# Replacing residues in a minibinder for a Thiotrichaceae host attachment protein

A phenylalanine stands out on one strand of the target, a host attachment protein from Thiotrichaceae, with a leucine beside it and charged helices nearby. The sequence shown may be a single domain of the protein.

Target sequence: MICYLPTNRRIDMSKIWVVVADEAKVRIFSAEKPKGTLTEIKEMTSSEATMLEQDLVSDKPGRGESNSGARKHAFEEKTSHKAQYAIRFSKEVSEYLEASLQSKSFGRLTLVAAPHFLGMLRKDLSAAIDEVVSFQLDKDLTMMTPQEIREHLPEYL

Starting minibinder: SLSREEKIREIAEFVRREGVKEGLKPPSTGIRFRLETPEVRVVVYVDREKKTVYLRYDGKSVERPIEELPEAIRELIEELLRRQ

The predicted pose of the binder on its target:
Amino acid sequence: MICYLPTNRRIDMSKIWVVVADEAKVRIFSAEKPKGTLTEIKEMTSSEATMLEQDLVSDKPGRGESNSGARKHAFEEKTSHKAQYAIRFSKEVSEYLEASLQSKSFGRLTLVAAPHFLGMLRKDLSAAIDEVVSFQLDKDLTMMTPQEIREHLPEYL
Amino acid sequence: SLSREEKIREIAEFVRREGVKEGLKPPSTGIRFRLETPEVRVVVYVDREKKTVYLRYDGKSVERPIEELPEAIRELIEELLRRQ
């Protein structure tokens, strides 16, 4: 026999995510309370951005390779692709966030990203995501500890 | 002085009075706050470099230099920024 419980107080404990990103890496954290600490729950990396950086460094050979004109052209081509990889990564991250919102994995979002990548994400994110963004910071914090990241955020998430 | 909720309502009234229905793009960067009362939800973007504030409420938006905003609104924004 189920007893009626008079606990109909609206308990809207929105699940809180904090996204910290740049063009190569996204780190996603959760907080159990608006004043709570951050727990890292997901990391996404752009393998193409990582490989491009490695290729740029490795394209400095010390041995009688082809003429310098071809090398300069190849370098310029790799550099021009960097923006395209960031665009693809932004779409991938945006798709993950949209799917997660639809599955109700979060209901409140703090969005922290390097300025250029933040602009890309804002273009890719839906109005539905925009409605749940409670705080935004245009800074690259991807290399910080959860504790250091938390100190850059409002007291109440 | 006004409470936090009263200051948030001042933002909504300011946007209702001074805002435009479309045409203003929200900033793509800067600091964003979503502020709420039981009746009101406003969005505030602060560009610290340009010292401008973009306010949105009920399908309208307005952008102003921070020094041109009503005192109650400036006080709330300064309080929010101090915690960053």
């Amino acid at each position: 026999m189920i007893c009626y419980l008079p606990t109909n107080r609206r308990i809207d404990m929105s699940k809180i995510w904090v996204v910290v990103a740049d063009e190569a890496k996204v780190r996603i954290f959760s907080a159990e309370k608006p004043k709570g600490t951050l727990t890292e729950i997901k990391e996404m990396t752009s393998s193409e951005a990582t490989m491009l950086e490695q290729d740029l460094v490795s394209d400095k050979p010390g041995r009688g390779e082809s003429n310098s004109g071809a090398r300069k052209h190849a370098f310029e081509e790799k550099t021009s692709h960097k923006a395209q990889y960031a665009i693809r990564f932004s779409k991938e991250v945006s798709e993950y966030l949209e799917a997660s919102l639809q599955s109700k994995s979060f209901g409140r979002l703090t969005l922290v990203a390097a300025p250029h990548f933040l602009g890309m994400l804002r273009k890719d994110l839906s109005a539905a995501i925009d409605e749940v963004v409670s705080f935004q910071l245009d800074k690259d914090l991807t290399m910080m500890t959860p504790q250091e990241i938390r100190e850059h955020l409002p007291e109440y998430l | 002085s006004l409470s936090r909720e009263e200051k948030i309502r001042e933002i909504a009234e300011f946007v209702r009075r001074e805002g435009v229905k479309e045409g203003l793009k929200p900033p793509s960067t800067g600091i964003r706050f979503r502020l709420e009362t039981p009746e009101v939800r406003v969005v505030v973007y602060v560009d610290r470099e340009k010292k401008t504030v973009y306010l949105r409420y009920d399908g309208k938006s307005v952008e102003r230099p921070i020094e041109e905003l009503p005192e109650a609104i400036r006080e709330l924004i300064e309080e929010l920024l101090r915690r960053q």

All structures and effects here come from a structural model, so they are plausible predictions that no experiment has checked.

The binder has 84 residues, and every residue numbered above 100 belongs to the target. The binder's first strand pairs with the target through backbone hydrogen bonds from R32 to Q136 and from R34 to S134. Its I31, F33 and Q84 surround that phenylalanine, F135. Each mutant is compared with the parent, meaning the best design so far, and only a predicted gain is carried forward.

## P27L/R41K

What happens when P27L, in a binder loop, is combined with R41K in the second strand?

The result is a large predicted loss. In the parent, the backbone of P27 hydrogen-bonds to target R122, and R41 forms a salt bridge with target E131. The mutant cannot be placed reliably on the target. Losing proline's rigidity or arginine's reach could be responsible, but the two effects cannot be separated.

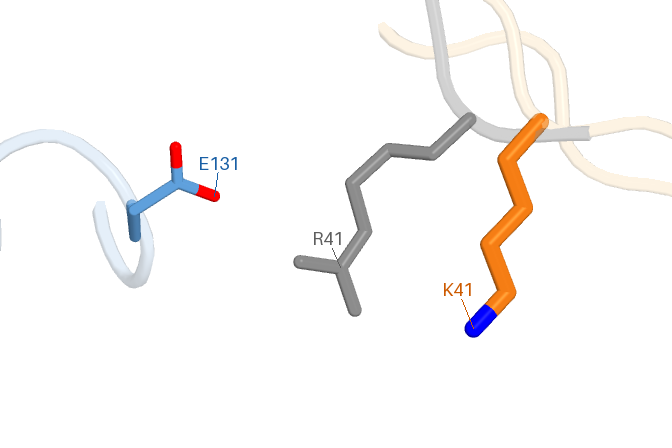
R41K is overlaid on the parent's pose near target E131, with the old side chain gray, the new one orange and target residues blue. In every panel, a dashed line is a polar contact in that particular model; the text goes by what most predictions agree on, which may be fewer bonds.

## R48K

Does R48K, in another binder loop, make a difference?

Computed binding stays about level. R48 only grazes target L137 and D138, and lysine makes no lasting contact, so there seems to be little at stake. Binder T29 also slips off target P115 without evident cost.

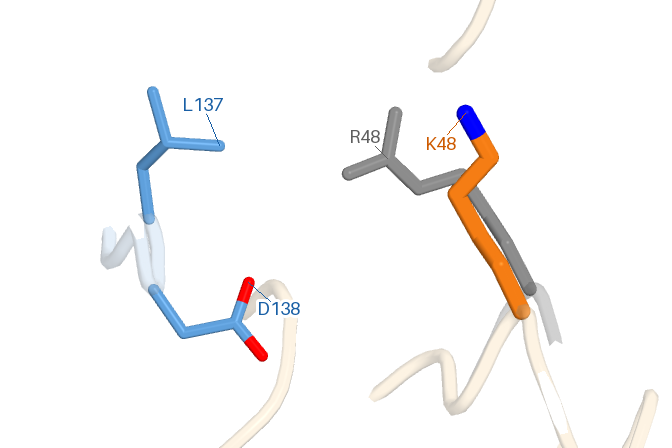
R48K is shown with target L137 and D138.

## R34K

How does R34K fare in the binder's first strand?

It is predicted to be neutral. Lysine keeps the backbone pairing with target S134 and the hydrogen bond to the backbone of E131. Packing against V132 is lost, while binder T29 picks up target L118. Another long, positive side chain apparently does much the same job.

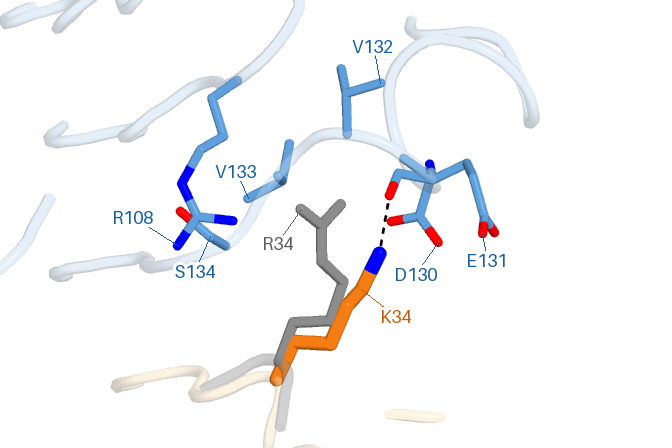
R34K appears beside target R108 and residues D130 through S134.

## I31S/R34K

What if R34K comes with I31S in the same strand?

The pair is expected to hurt, and no dependable bound structure emerges. Since R34K alone changes little, I31S is the likely cause. The parent's I31 rests against target F135 and L137, a greasy surface that a small, polar serine would cover poorly.

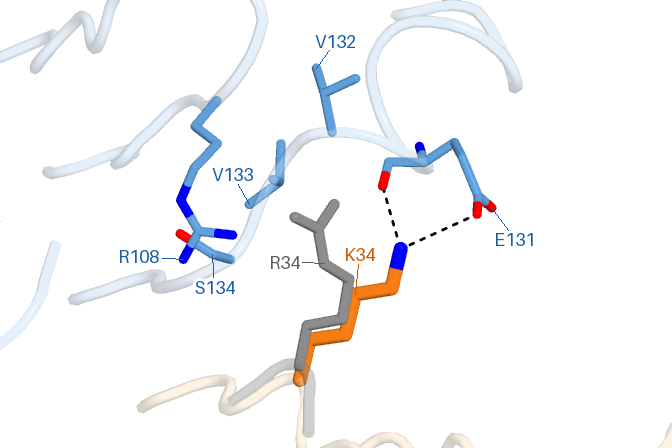
The R34K replacement of this mutant is drawn with target R108 and E131 through S134.

## R34Y

What does an aromatic ring do at this strand position, as in R34Y?

Computed binding goes down. Arginine reaches the backbone of target E131 and lies along V132 and S134, whereas the mutant's placement is too uncertain to assign contacts. A broad, rigid ring may fit here less easily than flexible arginine or lysine.

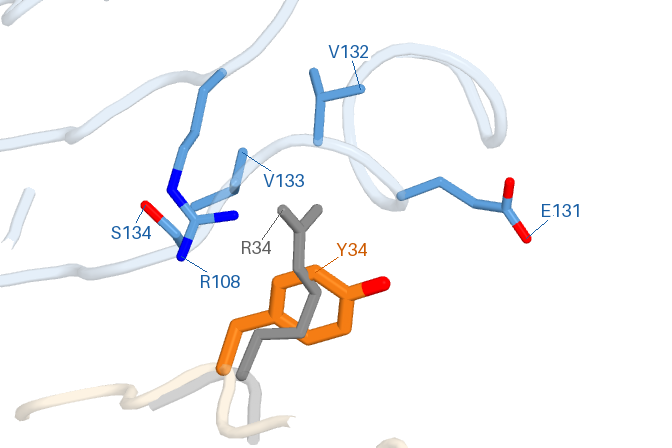
R34Y is shown near target R108, E131 and S134.

## T29S/E39D

Does shortening two binder loop residues with T29S/E39D matter?

No real change is predicted. T29 sits against target P115, while serine only brushes P115, L118 and Q136. Position 39 has no stable contact with either acid in place. Both positions appear peripheral.

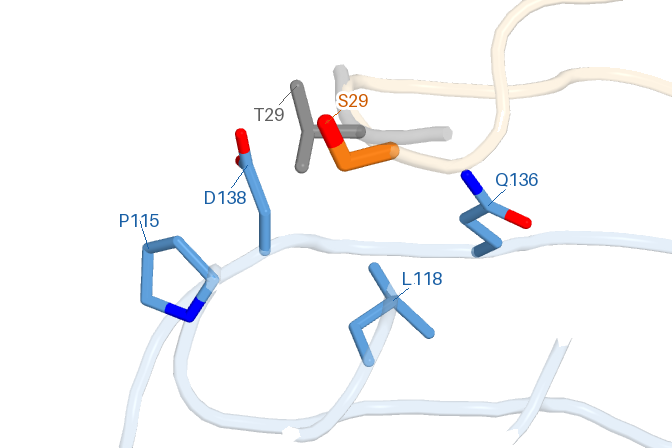
T29S is pictured with target P115, L118, Q136 and D138.

## T29I

And what about a more hydrophobic loop residue, with T29I?

Computed binding holds steady. Isoleucine keeps the contact with target P115 and adds one with L118. As serine, threonine and isoleucine all fare alike, packing against this helical patch probably contributes little.

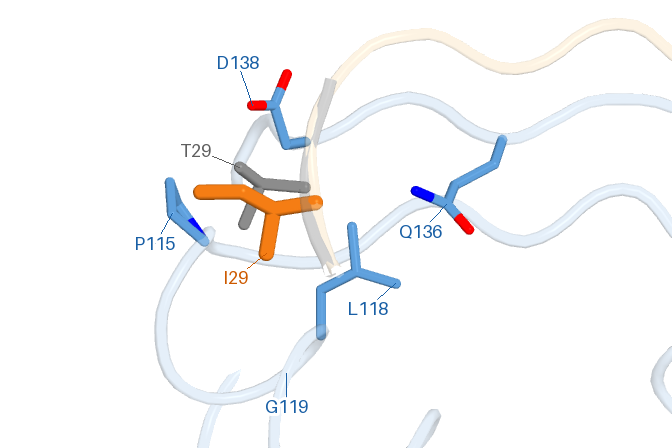
T29I is drawn near target P115, L118 and G119.

## Q84F

What comes of Q84F at the binder's C terminus?

It brings a predicted gain, and this mutant becomes the parent. Glutamine touches only target F135, while phenylalanine also reaches L153 and P154. Next door, binder R83 gains hydrogen bonds to the backbone of target E151 and L153. A nonpolar ring plausibly suits this hydrophobic patch better than an amide and may steady the end of the chain.

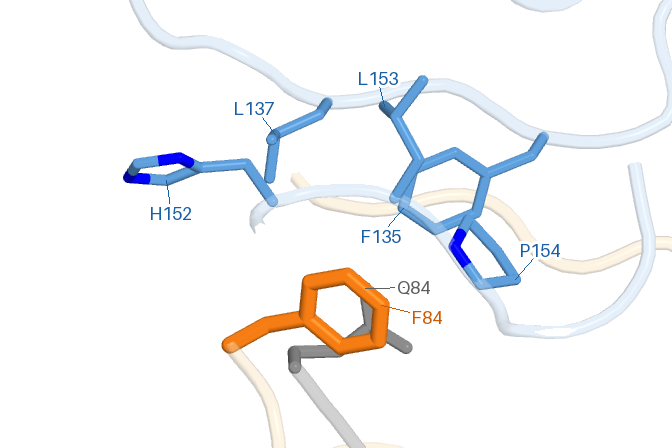
Q84F is shown among target F135, L137, H152, L153 and P154.

## F84A

How does the binder respond when F84A trims that ring to a methyl group?

The replacement is expected to hurt, so F84 stays. Alanine still meets target F135 but no longer reaches L153 or P154, and binder R83 loses its bond to target E151. This suggests that the position needs some bulk as well as nonpolar character.

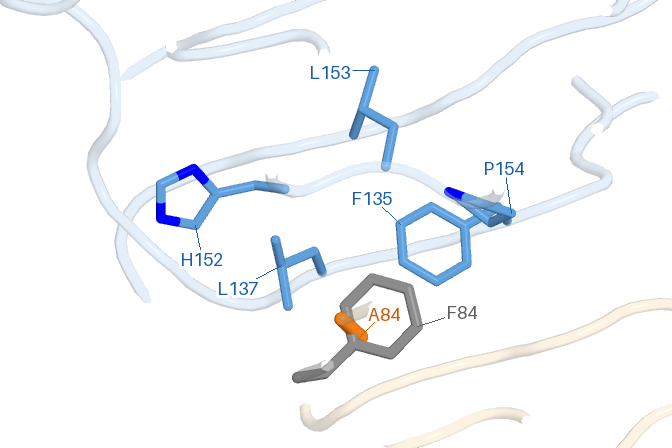
F84A appears with target F135, L153 and P154.

## R34T/F84L

What follows from pairing R34T in the first strand with F84L at the terminus?

Computed binding goes up sharply, and both replacements pass into the new parent. Threonine keeps the backbone pairing with target S134 and hydrogen-bonds to the backbone of V133, where arginine bonded to that of E131. It also removes a positive charge close to target R108, and its branched shape generally favors strands. Leucine retains target F135 and P154, although the L153 contact and binder R83's hydrogen bonds disappear.

Less repulsion and a steadier strand make a reasonable explanation, but neither replacement is tested alone, so the credit belongs to the pair.

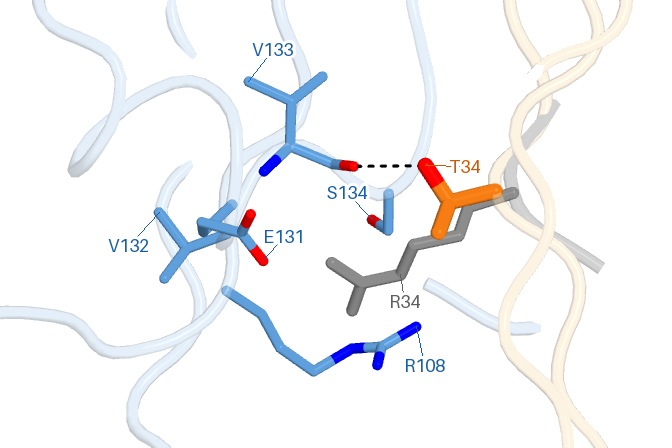
R34T is drawn alongside target R108 and E131 through S134.

## F33M

What is the effect of F33M in the middle of the pairing strand?

A large loss is predicted. Methionine touches target F135 just as phenylalanine does, and the only contact lost is the seemingly minor one between binder T29 and target P115. The contacts therefore do not explain the size of the drop. A flat, rigid ring may fit against F135 in a way that a flexible chain cannot.

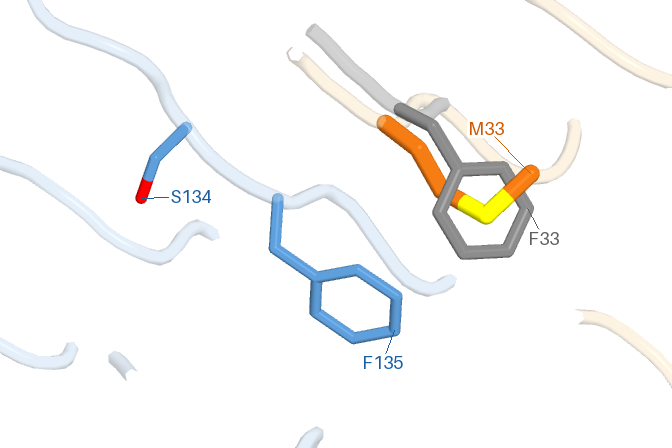
F33M is shown beside target S134 and F135.

## I31F/E36V

How do I31F and E36V, both in the first strand, work out together?

They are expected to hurt badly, and the mutant has no trustworthy bound arrangement. In the parent, I31 nestles against target F135 and L137, while E36 only skims R108. The larger ring might crowd the interface, or removing an acid near R108 might cost some attraction. Either or both could be at fault.

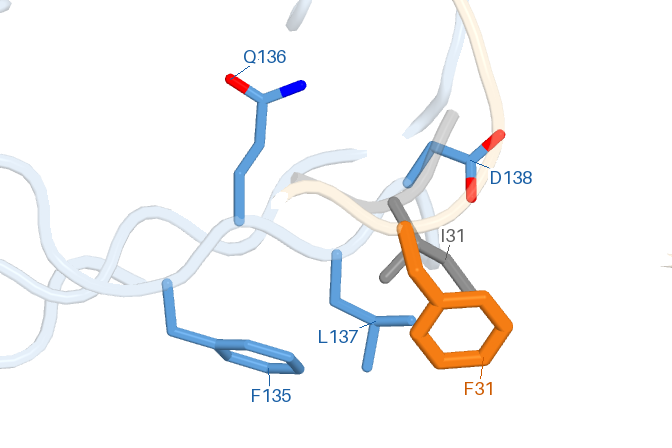
I31F is pictured with target F135 through D138.

## Y45S

Where does Y45S, in the binder's second strand, lead?

It leads to a predicted loss. Tyrosine hydrogen-bonds to target R122, whereas serine has no persistent contact. Binder R32 also loses its hydrogen bond and packing with target V133, and binder T29 leaves P115. Small, neutral serine seems to offer nothing in exchange.

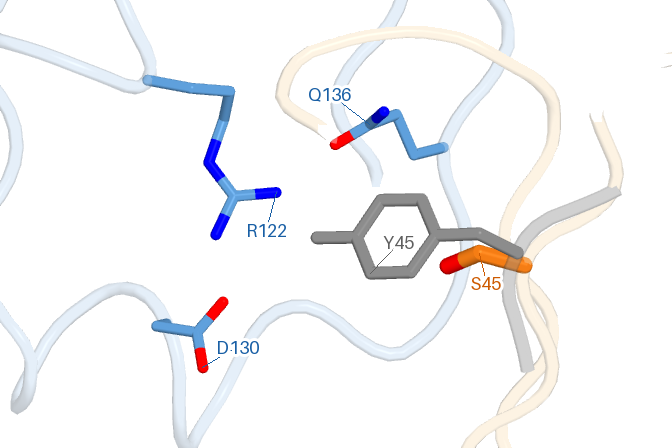
Y45S is shown with target R122, D130 and Q136.

## Y45D

What if the same position takes an acid, with Y45D?

Computed binding goes up, making this mutant the parent. Like serine, aspartate gives up the bond to target R122 and holds no stable contact, so that bond is evidently dispensable. Binder R32 gains packing with target S134, and T34 gains a hydrogen bond to its backbone. Meanwhile, binder T29, G30 and I31 lose contacts with P115, D138 and F135 respectively, and binder R41 comes near the like charge of R108.

These mixed shifts do not clearly explain the gain. One possibility is that a negative charge eases repulsion between binder R32 and target R122, which serine could not do.

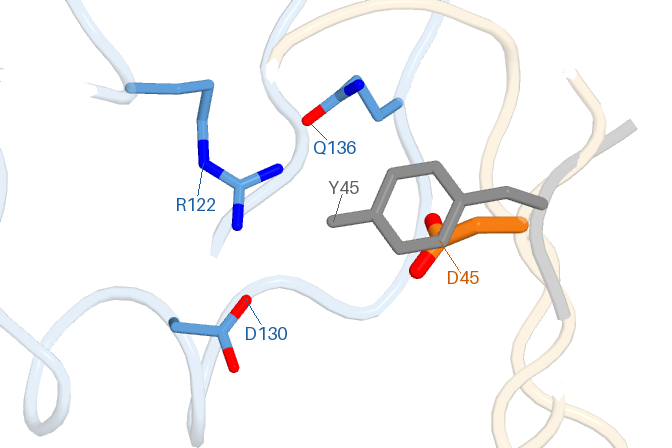
Y45D is drawn near target R122, D130 and Q136.

## F33R

How does a positive charge in the first strand, from F33R, turn out?

It is expected to hurt. Arginine still lies against target F135, so the contacts alone give no reason. Together with F33M, the result suggests that the aromatic ring matters more than simply touching F135.

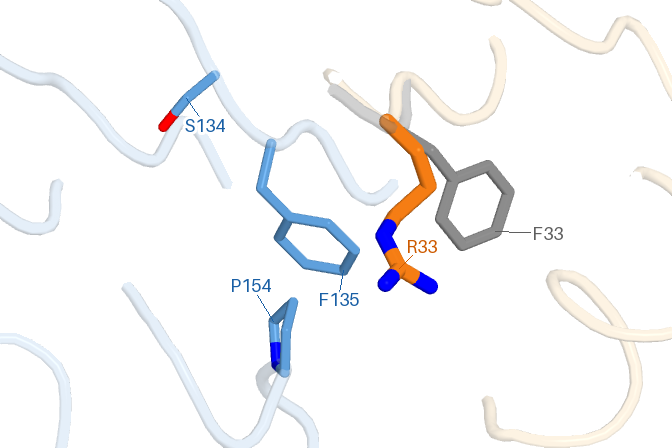
F33R appears with target S134, F135 and P154.

## P27Y/G30A

What does P27Y/G30A do to the loop before the binder's first strand?

Computed binding goes down steeply, and the mutant's position on the target is unresolved. In the parent, P27 lightly touches target R122 and the backbone of G30 hydrogen-bonds to Q136. Proline restricts a backbone and glycine allows unusual turns, so either replacement could distort the loop.

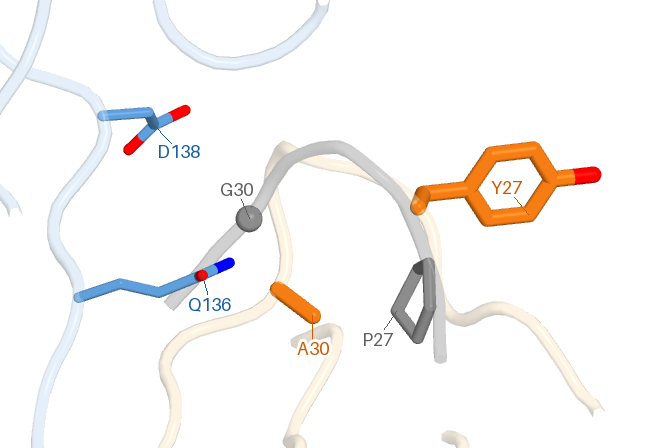
G30A and P27Y are shown with target Q136 and D138.

## R34T/Y45D/Q84L

The best design overall carries R34T/Y45D/Q84L, a large predicted gain over the start.

Final sequence: SLSREEKIREIAEFVRREGVKEGLKPPSTGIRFTLETPEVRVVVDVDREKKTVYLRYDGKSVERPIEELPEAIRELIEELLRRL

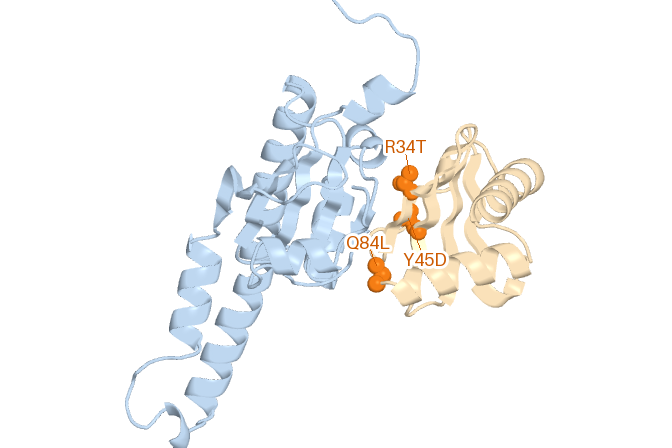
The whole final complex shows the target in pale blue and the binder in pale orange, with side chains that differ from the start as orange spheres.

## What does this target want from a binder?

The predictions favor a binder strand that pairs with the backbone of target S134 and Q136, supported by nonpolar side chains: isoleucine at 31 against L137, and phenylalanine at 33 and a sizeable hydrophobic residue at 84 against F135. Threonine at 34 with leucine at 84 is the best combination tried. At 45, aspartate is preferred despite having no lasting contact. In the final model, binder R32 and R56 form salt bridges with target D130, and R48 forms one with D138, though the worth of these bridges is untested.

Position 29 appears tolerant. The predictions argue against methionine or arginine at 33, tyrosine at 34, serine at 45, alanine at 84 and probably serine at 31. Replacing P27, G30, E36 or R41, or enlarging I31, also calls for caution, although those predicted losses come only from paired replacements.